A tryptophan lies on a strand of the target, a DUF3168 domain-containing protein, in a site that mixes hydrophobic and charged side chains. Every structure and binding outcome here is computed, not measured.

Target sequence: MIDIESTVFNQVANAFDAAYPNGSRYGEQTTSPPRFPCLTLEQVDNYTYQKSLDAEHQEHDAWVVFEVNVYSNLTSGAKQQCKAIMQLVDQQLQGLNFTRMFCNPAKNADKRYFRMTARYQAVVSEDYIIYRQ

Starting minibinder, 89 residues: MTEKERYEEAKAAAEELIEKKGLSPEFADKFDELMEIFEEEGYSNFDKFKRLLNEIAGVELSLADIQILIKAYGAGMNYLAELAEEAEQ

Here is the predicted structure of the unmutated complex.
């Protein structure tokens, strides 16, 4: 059984680190990124709980959902940098058979930085294999 | 593949599913409304989503069916976002 949370985070984080070695990345949303650009990727579903129920023969299907946030504090080109980071993230997640549900700038973004948010989902069943593609 | 091509392919699959399952003409709009609700709430309760979706559809949909519908929704949102950005210059 592959640990979906670790697999997804590590693959995206590795690509991000290669492209932005001076940035920061975390497994949860942050209000105070210590370094920019910043990437957060957080599992926001209850997959682990639902999978535990499947092991006890009760539940079969689950959403696996990741929320992605990217932050840039560039005085010029912050939106473009966030888009570039999101494109990098999208390449990794589509390669893992995740579907992007949306990718938008934050409506009331803090003026000190620009933020974009996205959600990716995959559906996992009891047979595990069919719905990962 | 372009976002438009991804959307057209995913949309065709969803339209075929809708026709084969005999879903109402209003289904697509209701599905989009349901997705918006669960997107806003963070996709935290798949069982509730599935129950509400099956009520909207009037039949029980498989996970493969649901995945086809979600893929079309996501592809449509991505394509619309691309069009909106192109219009901004």
């Amino acid at each position: 059984m592959i640990d979906i949370e670790s697999t997804v985070f590590n693959q995206v984080a590795n690509a991000f680190d290669a492209a932005y070695p001076n940035g920061s990345r975390y497994g949860e949303q942050t209000t105070s990124p210590p370094r920019f650009p910043c990437l957060t990727l957080e599992q926001v579903d209850n997959y682990t709980y639902q999978k535990s129920l499947d092991a006890e023969h009760q539940e079969h299907d689950a959403w696996v959902v990741f929320e992605v946030n990217v932050y840039s504090n560039l005085t010029s080109g912050a939106k473009q940098q966030c888009k570039a980071i999101m494109q990098l993230v999208d390449q990794q997640l589509q390669g893992l058979n995740f579907t992007r549900m949306f990718c938008n700038p934050a409506k009331n973004a803090d003026k000190r930085y620009f933020r974009m948010t996205a959600r990716y989902q995959a559906v996992v069943s009891e047979d595990y294999i069919i719905y990962r593609q | 593949m372009t976002e438009k091509e991804r959307y057209e392919e995913a949309k065709a699959a969803a339209e075929e599913l809708i026709e084969k399952k005999g879903l109402s003409p209003e289904f697509a709009d209701k599905f989009d409304e349901l997705m918006e609700i669960f997107e806003e709430e963070g996709y935290s309760n798949f069982d509730k989503f599935k129950r509400l979706l099956n009520e909207i559809a009037g039949v029980e949909l498989s996970l493969a069916d649901i995945q086809i519908l979600i893929k079309a929704y996501g592809a449509g949102m991505n394509y619309l976002a691309e069009l909106a950005e192109e219009a901004e210059q």

At the start, binder F46 and I70 rest against that tryptophan, target W63, while binder E3, E85 and E88 form salt bridges with target R100, K83 and K79, respectively. Each candidate alters the current lead, initially this starting design. Residues belong to the binder unless marked as the target's.

## Candidate 1

Can the S44Q, K71R, L80A variant out-bind the starting design?

Result: Yes, it is predicted to, and it becomes the current lead. Loop residue Q44 hydrogen-bonds to target N46, where the shorter serine has no steady partner, and R6 gains a salt bridge to target D90. On helix 4, position 71 still only grazes target T99, and position 80 makes no lasting contact. The new polar links may help, but no change is isolated.

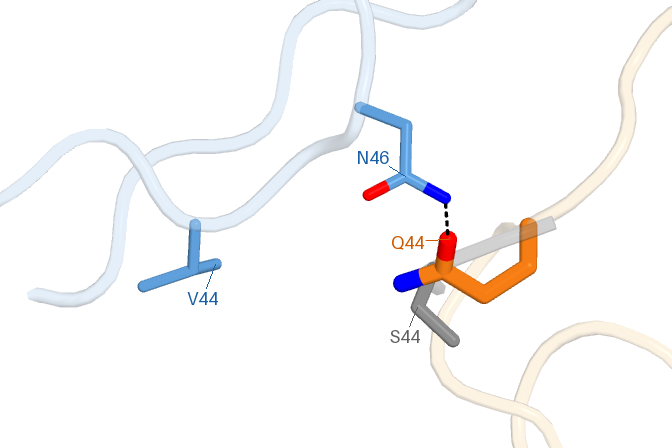
S44Q near target V44 and N46, with the old side chain gray, the new one orange and target residues blue. Dashes in these pictures mark polar contacts in a single prediction; the text goes by what most predictions agree on, which may be fewer bonds.

## Candidate 2

Is binding preserved with E39M, F49M and E85Y?

Result: No, predicted binding falls sharply. In the current lead, E39 brushes target F102, F49 lies against target W63, and E85 pairs with target K83. Tyrosine cannot keep that salt bridge, but the variant has no reliable pose to confirm a cause.

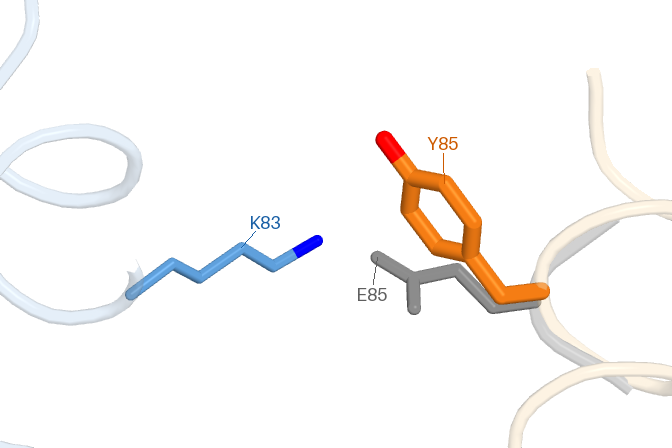
E85Y near target K83, overlaid on the earlier pose.

## Candidate 3

Would I regret ordering R6Y?

Result: Probably; predicted binding gets far worse. R6 on helix 1 pairs with target D90, and replacing it alone leaves the binder's placement uncertain. The likely reason is that tyrosine offers the aspartate no positive charge.

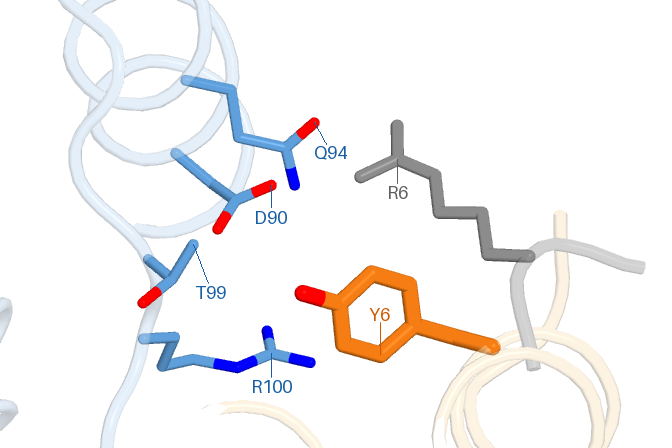
R6Y near target D90, Q94 and R100.

## Candidate 4

Can the E39K, Y43F, E85D variant out-bind the current lead?

Result: No, it is predicted to fall far short. The changes reverse a charge near target F102, remove the hydroxyl from a loop tyrosine touching target W63, V65 and M101, and shorten the acid reaching target K83. No dependable pose emerges, and any of them could be responsible.

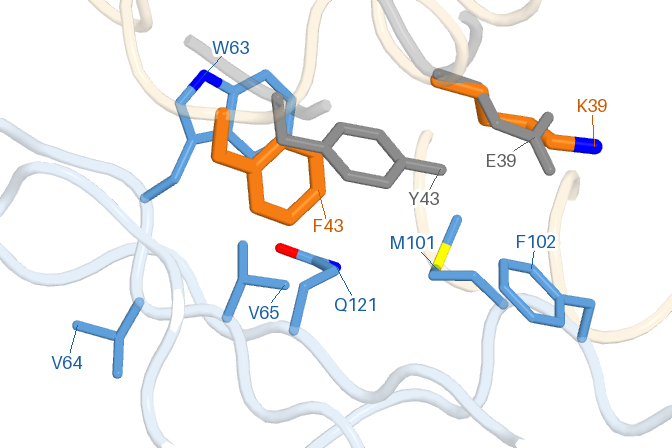
Y43F and E39K near target W63, M101 and F102, overlaid on the earlier pose.

## Candidate 5

Does binding survive R6Q, D47E and E85M intact?

Result: No, modelled binding is reduced. The charges that pair with target D90 and K83 disappear, and the helix 3 acid hydrogen-bonded to target H60 grows longer. Lost salt bridges are a plausible cause, though the new arrangement is uncertain.

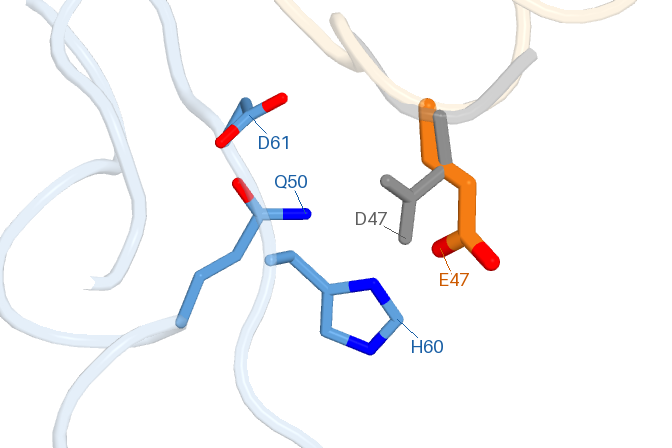
D47E near target Q50, H60 and D61, overlaid on the earlier pose.

## Candidate 6

Would I regret ordering R6Y, Q44T and Q67F together?

Result: Probably; computed binding drops steeply, with no trustworthy pose. In the current lead, Q44 bonds to target N46 and Q67 skims target V123. R6Y is already very costly alone, so this says little about the other two changes.

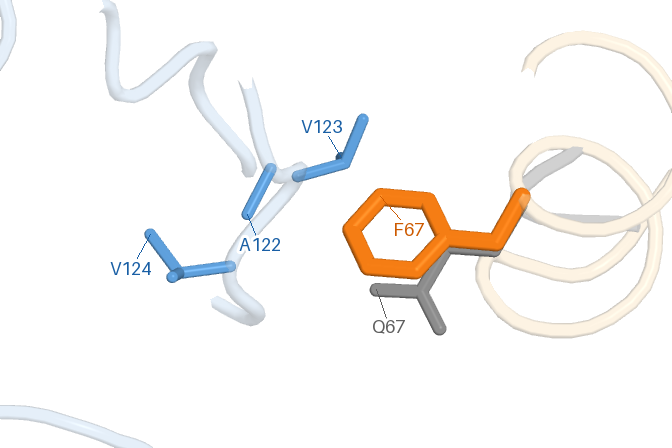
Q67F near target A122, V123 and V124, overlaid on the earlier pose.

## Candidate 7

Can the E3M, F46H, Y73E variant out-bind the current lead?

Result: No, it falls short in the prediction, and its placement is unresolved. Beforehand, E3 pairs with target R100, F46 nestles among target D61, A62, W63 and V123, and Y73 covers target M101. Removing a salt bridge and making two packing residues more polar could each hurt.

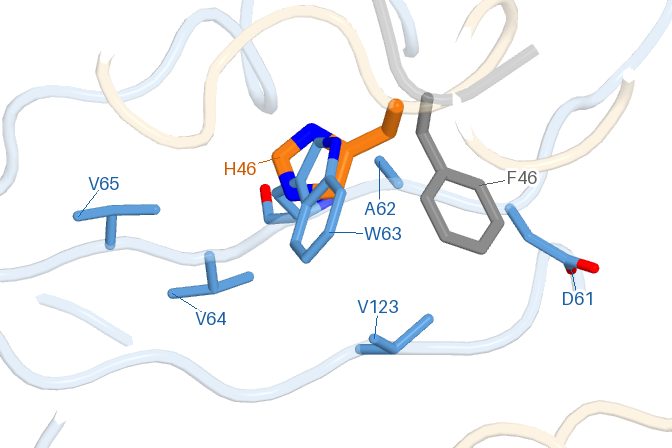
F46H near target D61, W63 and V123, overlaid on the earlier pose.

## Candidate 8

Is binding preserved with F49M alone?

Result: No, it is predicted to weaken. Both side chains reach from helix 3 to target W63, so the contact itself persists. A rigid aromatic ring may simply fit the tryptophan better than a flexible methionine does.

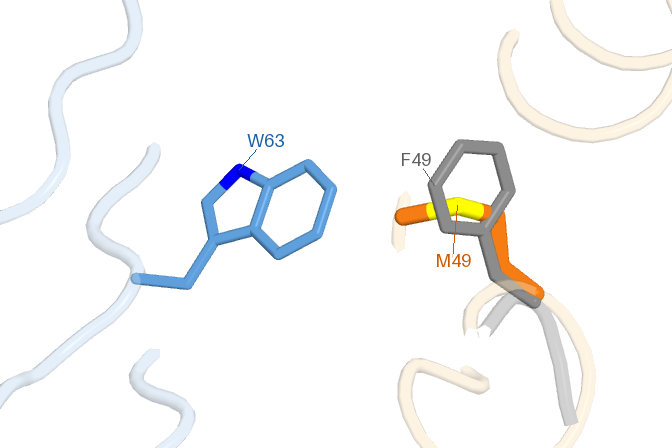
F49M beside target W63, with the old binder overlaid on the new pose.

## Candidate 9

Is M77F a change I'd regret ordering?

Result: Probably; expected binding gets worse. M77 on helix 4 lightly touches target M101. A stiff, wider ring may not fit there, although the variant cannot be placed well enough to tell.

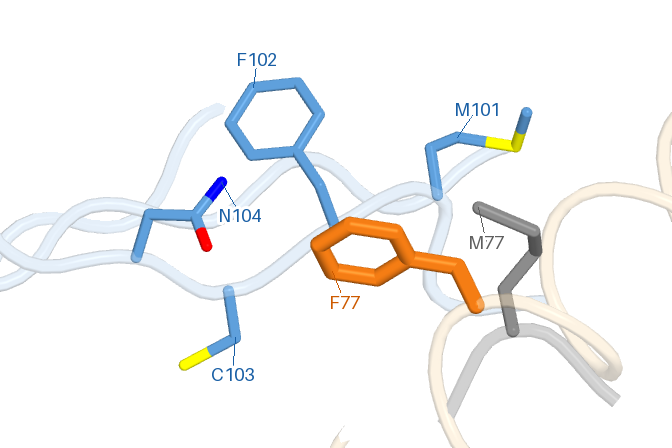
M77F near target M101, F102 and C103.

## Candidate 10

Can the N45P, D47L, Y73N variant out-bind the current lead?

Result: No, its predicted binding is far weaker, with no settled pose. Proline constrains the loop beside target W63, leucine cannot keep the side-chain hydrogen bond to target H60, and asparagine offers target M101 little hydrophobic surface. Their effects cannot be separated.

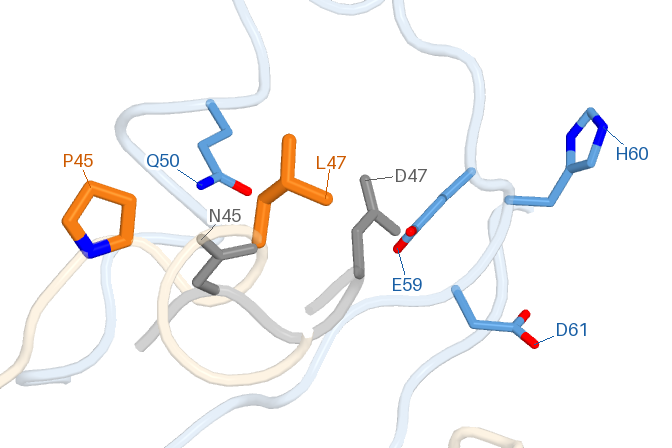
D47L and N45P near target Q50, H60 and D61.

## Candidate 11

Is binding preserved with Y43F, F46Q and G74Q?

Result: No, computed binding declines, and the pose is uncertain. Two aromatic neighbours of target W63 are altered, while a glycine close to target T99, R100 and M101 gains a long side chain. Lost packing and crowding are both plausible.

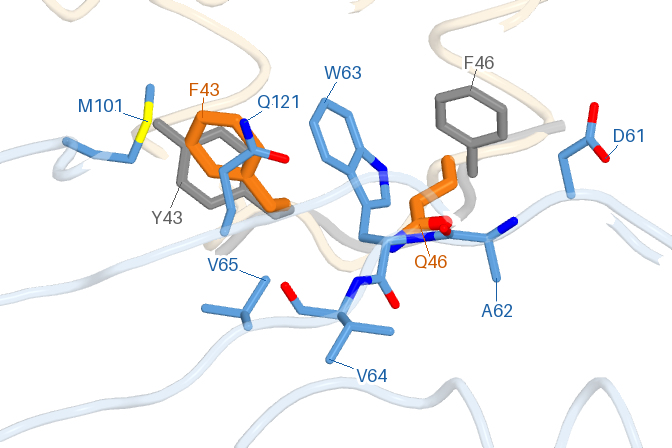
F46Q and Y43F near target W63, V65 and M101, overlaid on the earlier pose.

## Candidate 12

Would I regret ordering L63A?

Result: No, it improves predicted binding and is carried forward. On helix 4, leucine touches target D61, V123 and S125, whereas alanine keeps only target D61. Reduced contact does not explain the gain; perhaps leucine is too bulky for this partly polar patch.

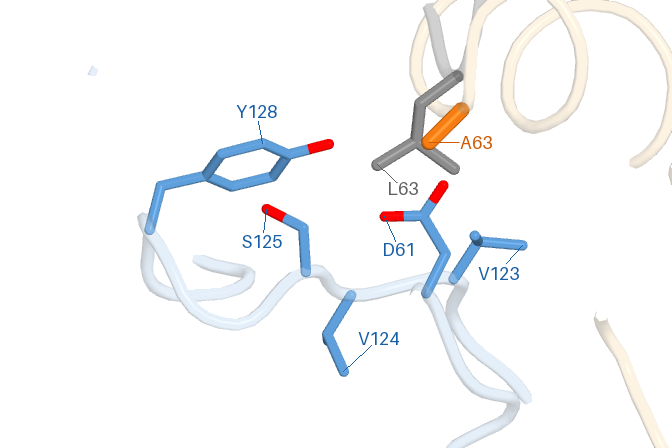
L63A near target D61, V123 and S125.

## Candidate 13

Can the Y43I, Y73L, N78S variant out-bind the current lead?

Result: No, it is modelled as far weaker and cannot be reliably placed. Both tyrosines lie against target M101, Y43 also meets target W63 and V65, and N78 hydrogen-bonds to target R100, including its backbone. The smaller replacements may not reach these partners.

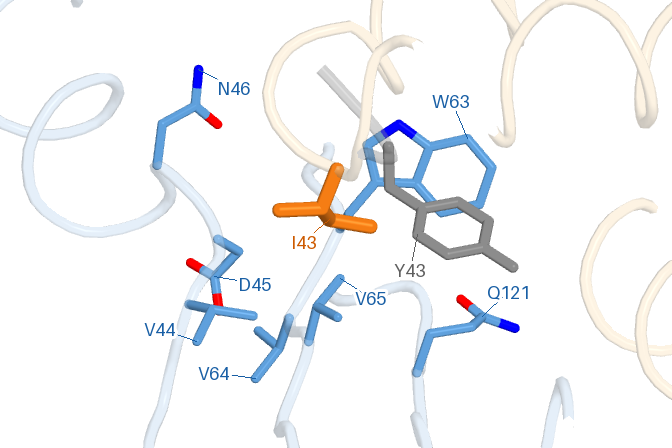
Y43I near target W63, V65 and Q121, overlaid on the earlier pose.

## Candidate 14

Is binding preserved with Q44S and G74A?

Result: No, predicted binding is reduced. S44 loses the hydrogen bond to target N46. Where glycine grazes target T99 and R100, A74 presses on target M101. Y73, Y43 and F49 lose their packing with target M101, V65 and W63, respectively, although F38 gains contact with target W63 and R71 bonds to target T99. The added methyl may shift the interface, but the lost bond could also matter.

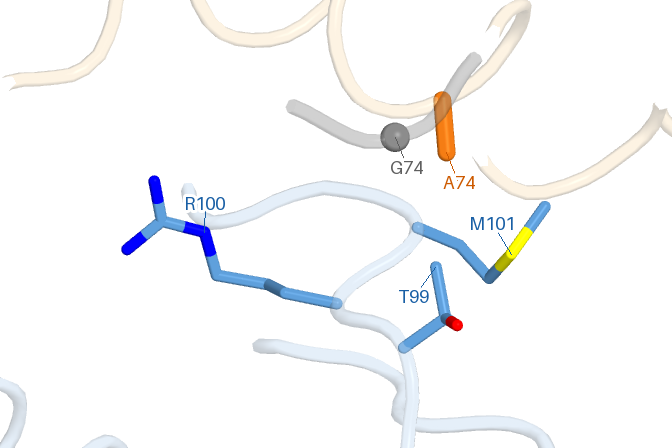
G74A near target T99, R100 and M101.

## Candidate 15

Would I regret ordering E9K, D47H and L69F together?

Result: No, modelled binding improves, making this the current lead. D47 by now only brushes target H60 and D61, whereas H47 rests against target H57 and E59. Positions 9 and 69 have no steady target contact before or after. Elsewhere, A64 meets target Y131, while Y43 loses a backbone bond to target W63 and I70 leaves target M101. Removing an acid from an acidic neighbourhood may help, but D47H is not tested alone.

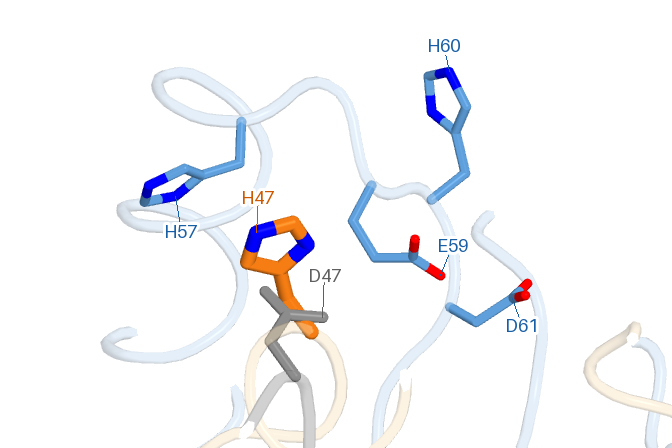
D47H near target H57, E59, H60 and D61.

## Candidate 16

Can the R6K, N45M, Q67K variant out-bind the current lead?

Result: No, it is expected to fall far short, and no clear pose emerges. The original residues contact target D90, L53 and Y131, respectively. Lysine keeps the charge at position 6 but lacks arginine's reach and forked hydrogen bonding, which may matter, as may either other change.

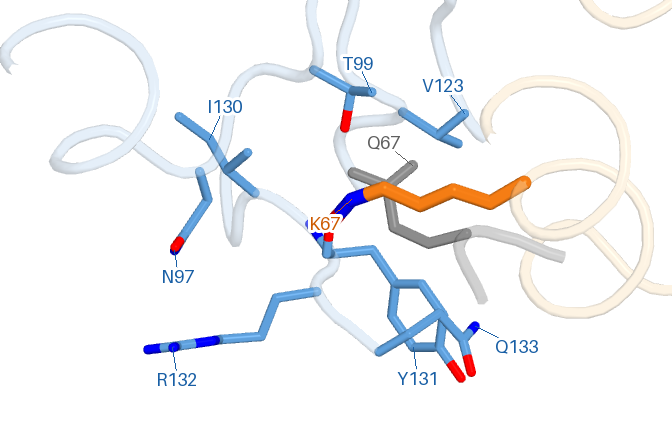
Q67K near target V123 and Y131.

## Candidate 17

Is binding preserved with E36A and E40K?

Result: Preserved and improved, by prediction, so both changes stay. Neither helix 2 position steadily contacts the target before or after. Elsewhere, H47 gains target D54, Q67 bonds to the backbone of target V123, and A64 leaves target Y131. The benefit seems indirect, perhaps through reduced negative charge.

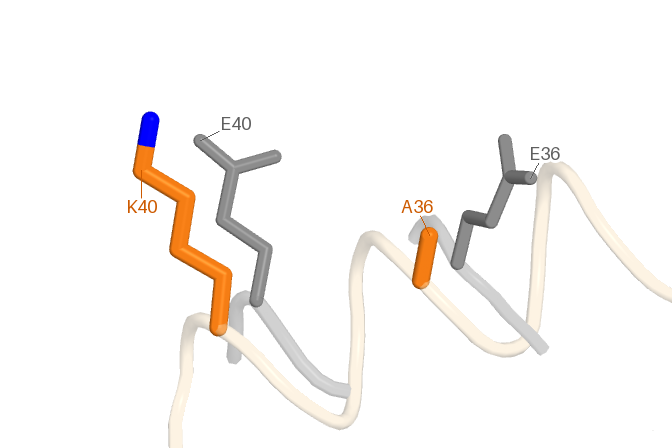
E36A and E40K, with no target residue close enough to draw.

## What the target wants

Candidate 17 is the best design overall, with predicted binding far better than the start and a confidently modelled interface. It carries E9K, E36A, E40K, S44Q, D47H, L63A, L69F, K71R and L80A.

Final sequence: MTEKERYEKAKAAAEELIEKKGLSPEFADKFDELMAIFEKEGYQNFHKFKRLLNEIAGVELSAADIQIFIRAYGAGMNYAAELAEEAEQ

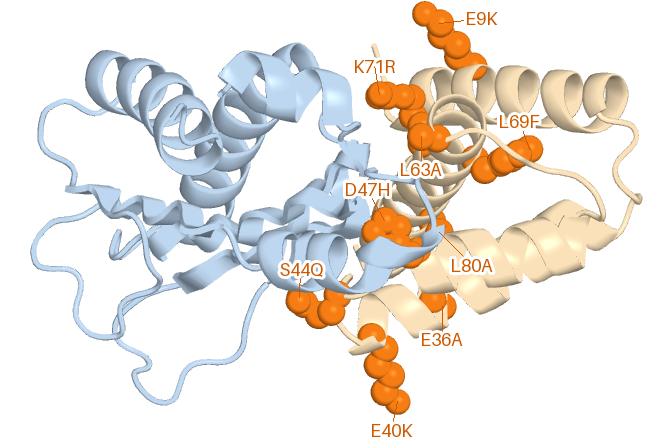
The final complex, with the target pale blue, the binder pale orange and side chains that differ from the start as orange spheres.

The predictions favor a hydrophobic centre, with aromatic F38, Y43, F46 and F49 around target W63, and I70 and Y73 over target M101. Polar partners surround it: R6 pairs with target D90, E3 and N78 hold target R100, K50 meets target E59 and D61, and E85 bridges target K79 and K83. H47 and Q67 hydrogen-bond to the backbone of target Q50 and V123, respectively.

Single changes give the clearest preferences: arginine over tyrosine at binder position 6, phenylalanine over methionine at 49, alanine over leucine at 63, and methionine over phenylalanine at 77. More tentatively, from grouped changes, the predictions favor shedding acids that lack a salt-bridge partner, and they disfavor disturbing existing salt bridges, replacing the central aromatics or enlarging G74.